# Fitting a nanobody to an amidase domain

A phenylalanine projects from a helix of the target, an amidase domain-containing protein from Peribacillus, with hydrophobic neighbors on one side and polar ones on the other. Our binder, a 121-residue nanobody, is modelled across both. All structures and binding effects here are computed estimates that only experiments could confirm.

Target: SRNSFQYQSQNNDCTNFVSQILFAGGKSKKKPSPVPASTSNTKYWYSYMNNDGKVPTFKKSTSWINVSDFYAFWSKTQSTKASTSKKTLISYAKVGDVIQFKKDSATRYSHSMFVYEKSDGTLYLSGHTSNYLKKNFKNIDKKWVKYRVIKF

Starting binder: QVQLVESGGGSVQAGGSLRLSCAASGVIGKIISMGWFRQAPGKQREFVAAIDWLDGGTYYADSVKGRFTITRDNAKNTMYLQMDSLKPEDTAVYYCNAFIVRGGRRLYDYWGQGTQVTVSS

In silico complex, binder last:
Amino acid sequence: SRNSFQYQSQNNDCTNFVSQILFAGGKSKKKPSPVPASTSNTKYWYSYMNNDGKVPTFKKSTSWINVSDFYAFWSKTQSTKASTSKKTLISYAKVGDVIQFKKDSATRYSHSMFVYEKSDGTLYLSGHTSNYLKKNFKNIDKKWVKYRVIKF
Amino acid sequence: QVQLVESGGGSVQAGGSLRLSCAASGVIGKIISMGWFRQAPGKQREFVAAIDWLDGGTYYADSVKGRFTITRDNAKNTMYLQMDSLKPEDTAVYYCNAFIVRGGRRLYDYWGQGTQVTVSS
């Protein structure tokens, strides 16, 4: 679900990973006051661990974990470019940027990856659970047909 | 320099338990996540479990869900893998992995040398 902050979907896992990288790299959270357990309002971007009980709980905006809401938050301040051309986006992107992916029949982008390295005329992309398999952007699965870069 | 050191491997009979540890030292920057991968002879390295360093979220391969539990101690830069109900198919070299961000937005992955887990029937 787009409004879920749970780590149940592969898409949420990949966007959560990217958000953590951006935060660790210096991007600031944007939160309401008081901070709700979650919100789908894409003017916010936050993740907090609440450890005031036996079991840790988390407060996360949907923009932290969801592909579409991440884009809605960050595209307000960051340059973006969408294309069906890998060449166009390889030229545009740099290490530290984020790429999102859309399937042929889909109405929404559903995957996020981090630009880990730019070399040899391509981009190498990183995800959470396949880190030893650096994904060469030129060799990604053919099901992905449209891409967008969010610059950081 | 960053080093990941695994410990706790060994031999156990099926149904038994082991606890692996991975300590990260020499860290420059911020740990994003740590995780475990494993490789059995003649097979590709496969994902086992991971834990996000910021929020403690956990992820498991389907083959280990309900049997393995990953935890962390942020103060010691150490993660643990509690492996219960072990099966012979869990036999592998287990590798610690860490993602670390440093120098702004540069992401680095680090790997330990591995620890052998052997589960006999």

Numbering is sequential along each chain, not by an antibody scheme, which makes that target phenylalanine Phe17. Each variant is compared with the parent sequence, the best design so far.

## The CDR loops around the target helix

D55N + F99L changes two binder loops. Asp55 hydrogen-bonds to target Tyr7, lies against Phe58 and forms a salt bridge with Lys60, while binder Phe99 rests on target Phe17. With these swaps, the target is predicted to find the binder an essentially unchanged partner. The pose shifts: Asn55 keeps only target Phe58, and Leu99 meets target Phe17 and Thr129. The effects may be small or may cancel, and the parent sequence stays.

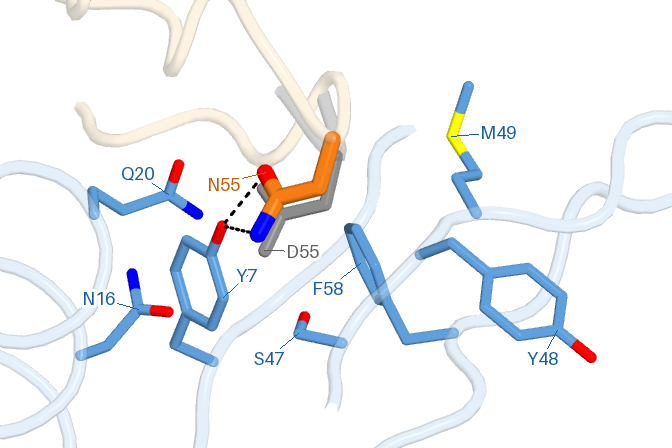
D55N near target Tyr7 and Phe58, with the old side chain gray, the new one orange and target residues blue. Only one of the repeated predictions is pictured each time, with dashes for its possible hydrogen bonds; the text goes by what most predictions agree on, which may be fewer bonds.

K30Q replaces a CDR1 lysine that touches target Ala24. This variant's predicted engagement with the target fades. Glutamine still reaches Ala24, but binder Tyr59 loses its hydrogen bond to target Asn16, so the cost may be indirect.

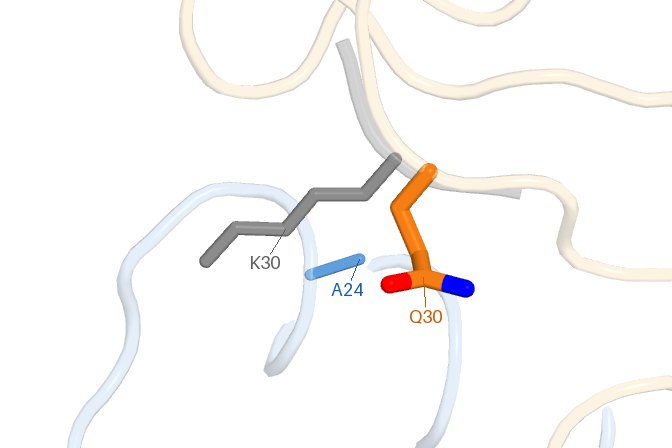
K30Q beside target Ala24.

L54F + D109F introduces two rings. Binder Leu54 lies against target Gln20, Phe23 and Trp64, and binder Asp109 hydrogen-bonds to target Tyr116. According to the prediction, this variant binds better than the parent sequence, and both swaps are carried forward. Phe54 contacts target Phe23, while Phe109 finds target Tyr132 and Leu133. Pairing aromatic surfaces plausibly helps, though neither swap can be credited alone.

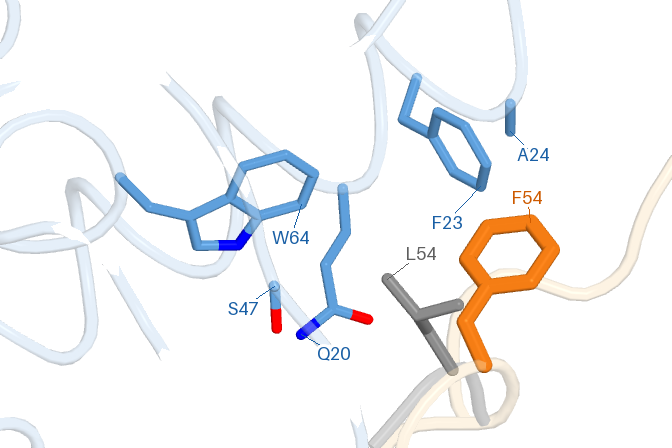
L54F among target Gln20, Phe23 and Trp64.

## CDR2 and the polar patch

Y59M removes a binder ring that touches target Tyr7, Asp13 and His128 and hydrogen-bonds to Asn16. The swap is expected to leave affinity about intact, and is not kept. Methionine retains only Asp13, but a new hydrogen bond from binder Asp55 to target Gln20 may compensate.

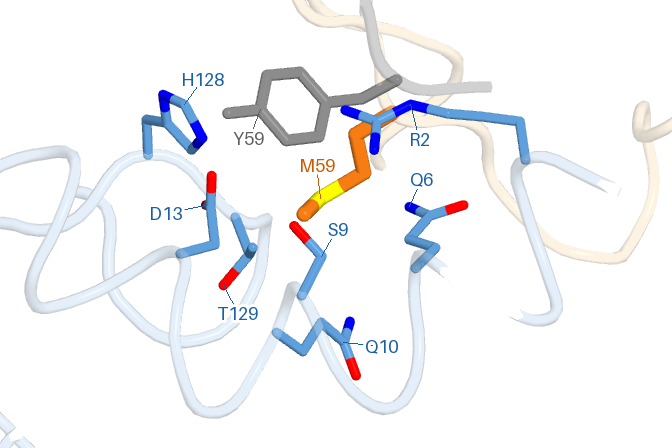
Y59M near target Asp13 and His128.

G57H adds a side chain where the binder only grazes target Phe58. It may leave the binder about as potent as the parent sequence, which the prediction keeps in place. Histidine merely brushes target Phe5, Ser9 and Asp13, apparently finding little to hold, and some contacts elsewhere lapse.

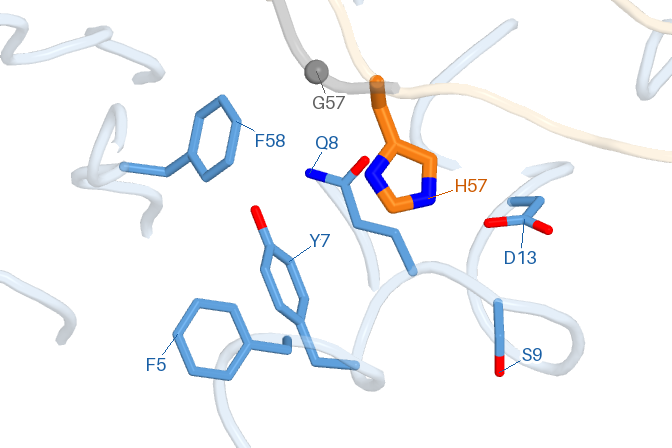
G57H with target Phe5, Ser9, Asp13 and Phe58.

D52G + G104S alters binder Asp52, which hydrogen-bonds to target Asn16 and Gln20, and binder Gly104, which skims target Gly25. Against the parent sequence, the pair keeps computed affinity near baseline and is set aside. Gly52 hardly reaches Gln20, Ser104 still skims Gly25, and binder Asp55 gains a hydrogen bond to Gln20. Perhaps the bonds made by Asp52 only just repay the cost of stripping water from its charge.

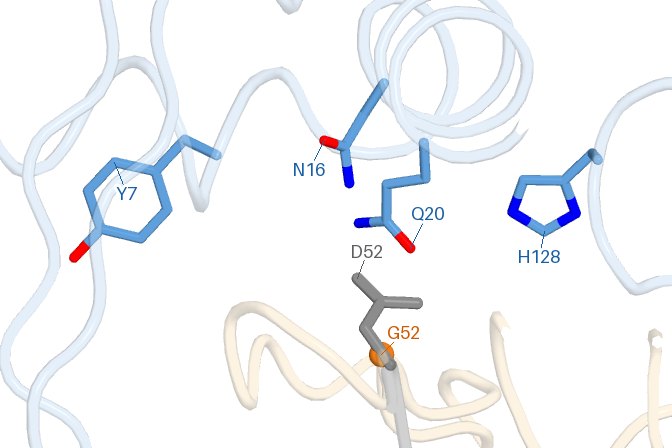
D52G facing target Asn16, Gln20 and His128.

Y59V puts a short, branched residue in place of the tyrosine spanning target Tyr7, Asp13, Asn16 and His128. The target is expected to find this binder much the same partner, so the parent sequence stands. Valine touches target Asp13 and Thr129. As with methionine, the ring seems dispensable in this background.

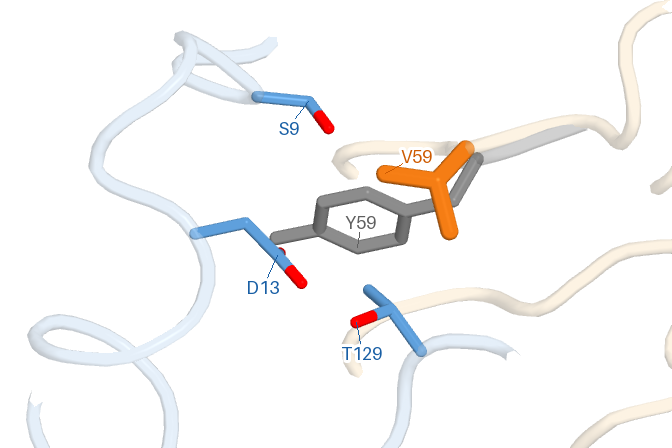
Y59V near target Asp13 and Thr129, with the old binder laid onto the new pose.

D52Y exchanges the aspartate bonded to target Asn16 and Gln20 for a large aromatic residue. Predicted engagement intensifies greatly, and this variant becomes the parent sequence. In a shifted pose, Tyr52 hydrogen-bonds to target Asp13 and lies against Phe17, Gln20 and Thr129. Tyrosine probably suits this mixed surface because its ring covers nonpolar area while its hydroxyl can donate to a carboxylate. Neither aspartate nor glycine offers that combination.

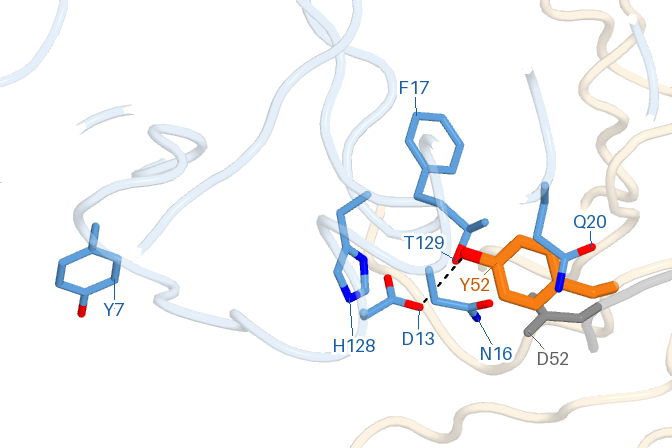
D52Y among target Asp13, Phe17, Gln20 and Thr129.

Y59D replaces a tyrosine that has no stable target contact in the new pose. According to the prediction, the variant binds worse than the parent sequence. Asp59 sits close to target Asp13, and repulsion between them would explain why the earlier, uncharged replacements are tolerated while this one is not.

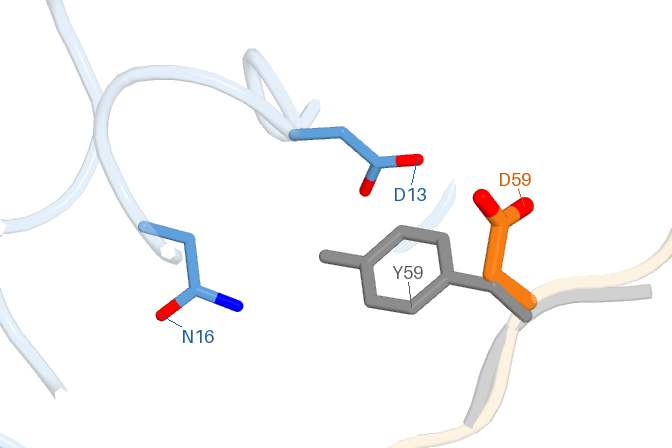
Y59D beside target Asp13 and Asn16.

## CDR3, CDR1 and the hydrophobic patch

G104L enlarges the CDR3 glycine at the fringe of target Gly25. The swap is expected to lower affinity. Leucine makes no closer contact, and binder Phe99 loses target Thr129. The contacts give no clear cause, although a bulky residue may disturb the loop more than serine does.

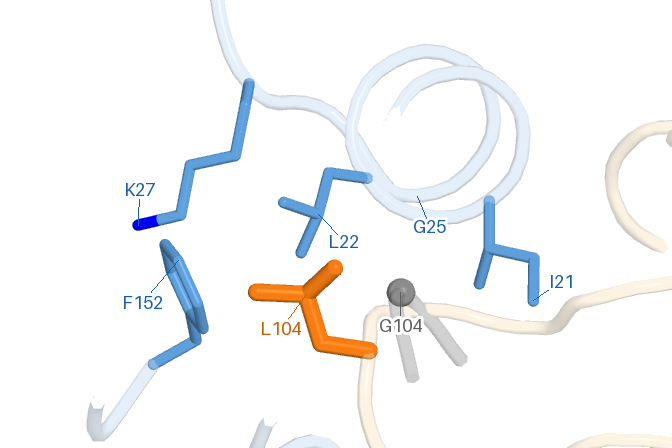
G104L near target Gly25 and Lys27.

D55N + L107A affects both sides of the site. Binder Asp55 now hydrogen-bonds to target Gln20 and Ser47 and pairs with Lys60, while binder Leu107 nestles among target Ile21, Phe114 and Tyr116. The swaps are predicted to render the binder far less potent at binding. No reliable pose emerges, so new contacts cannot be read. Losing a salt bridge and a hydrophobic anchor together may be too much, but their shares cannot be separated.

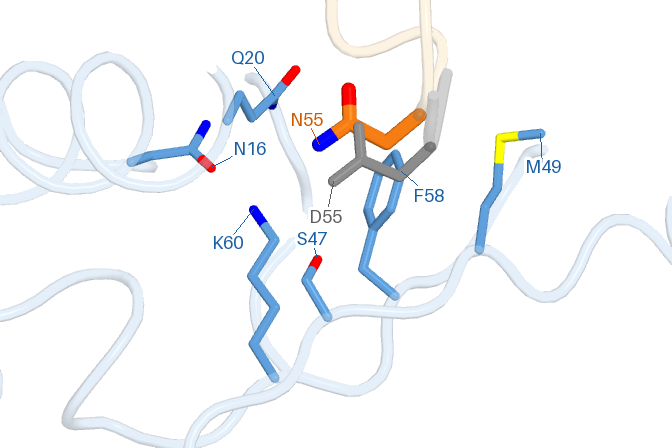
D55N with target Gln20, Ser47 and Lys60.

I32V trims one carbon from a CDR1 residue resting on target Gln20 and Ile21. With the parent sequence as baseline, it raises computed affinity and is carried forward. Valine touches the same residues, so the contacts do not explain the gain; it may simply fit with less crowding.

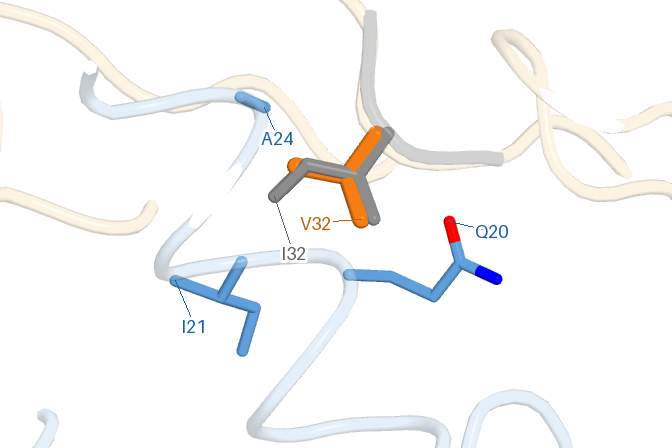
I32V against target Gln20, Ile21 and Ala24.

F109W enlarges the binder ring lying on target Tyr132. The target is predicted to find this an about equally tight partner, and Phe109 stays. Tryptophan meets target Tyr116, Ser126 and Lys134 instead, apparently trading one surface for another of similar value.

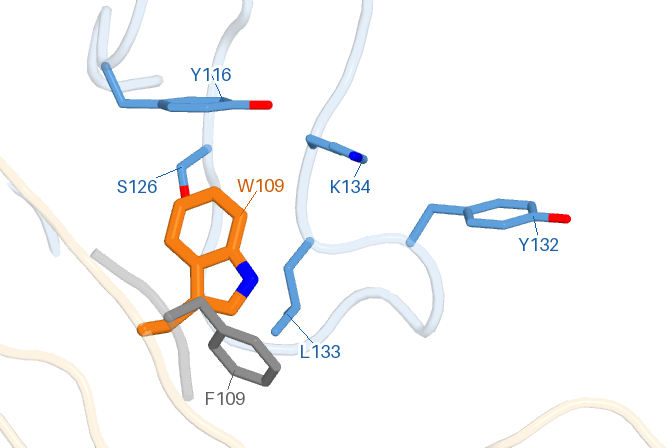
F109W among target Tyr116, Ser126, Tyr132 and Lys134.

## The center of the site and its flanks

Y52N shrinks the binder residue that bonds to target Asp13 and covers Phe17, Gln20 and Thr129. Modelled engagement fades sharply. Asparagine keeps only Gln20, and binder Tyr59 also loses a hydrogen bond to Asp13. This suggests that tyrosine contributes through its ring and reach, beyond removing the original negative charge.

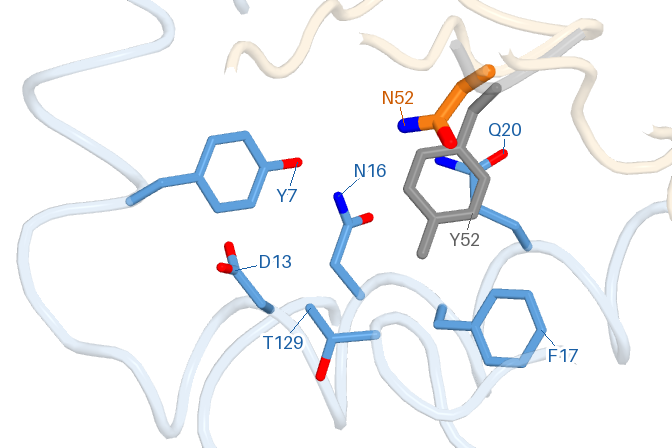
Y52N near target Asp13, Phe17, Gln20 and Thr129.

D55M replaces the carboxylate linked to target Gln20, Ser47 and Lys60. The variant is predicted to bind worse than the parent sequence. Methionine touches target Gln20, Phe23, Lys29 and Ser47, but in this background that packing seemingly cannot replace the hydrogen bonds and salt bridge.

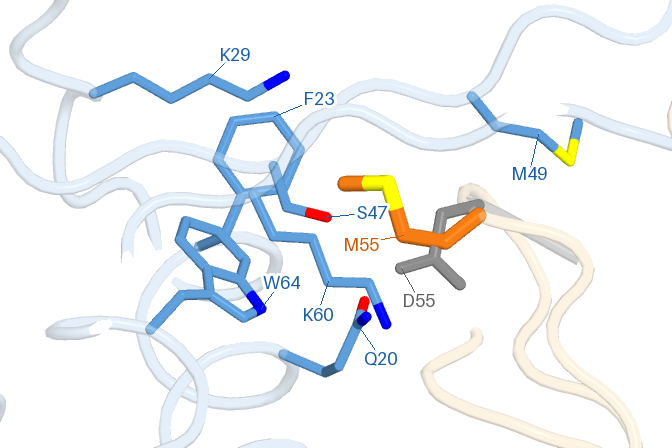
D55M among target Gln20, Phe23, Ser47 and Lys60.

L107I moves the branch point of the side chain seated on target Ile21, Phe114 and Tyr116. The swap is expected to lower affinity. Isoleucine keeps those partners, yet the pose shifts, separating binder Phe37 from target Tyr132 and binder Tyr52 from target Thr129, while contacts form with target His128. Shape probably matters here as well as hydrophobicity.

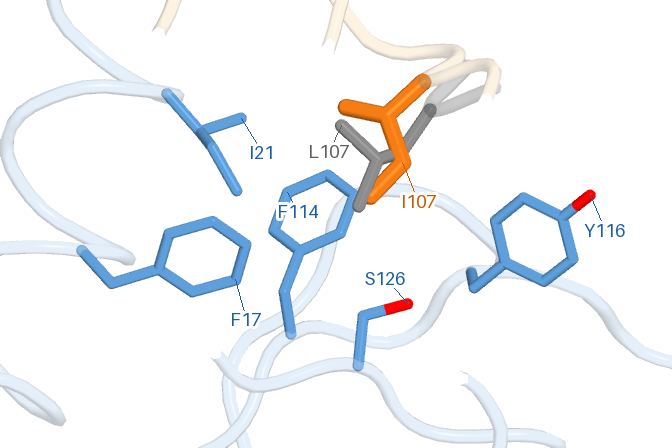
L107I against target Ile21, Phe114 and Tyr116.

## The whole interface

The best design carries I32V + D52Y + L54F + D109F and is predicted to bind far better than the start, with a confidently modelled interface.

Final binder: QVQLVESGGGSVQAGGSLRLSCAASGVIGKIVSMGWFRQAPGKQREFVAAIYWFDGGTYYADSVKGRFTITRDNAKNTMYLQMDSLKPEDTAVYYCNAFIVRGGRRLYFYWGQGTQVTVSS

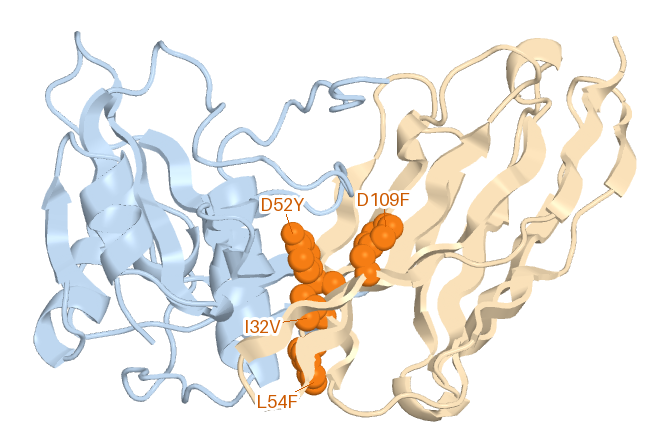
The final complex, with the target pale blue, the binder pale orange and side chains that differ from the start as orange spheres.

Above all, the predictions favor tyrosine at binder position 52, covering target Phe17 and bonding to Asp13. On the flanks, they favor binder Leu107 against target Ile21, Phe114 and Tyr116, and binder Asp55 facing target Gln20, Ser47 and Lys60. Valine suits binder position 32, and phenylalanines at 54 and 109, supported only as a pair, meet target Phe23 and Tyr132.

Binder position 109 also accepts tryptophan, and 59 accepts methionine or valine, at least before Tyr52 is present. The predictions argue against a short polar residue at 52, a negative charge at 59, methionine at 55, glutamine at 30, leucine at 104, and even a modest reshaping of Leu107.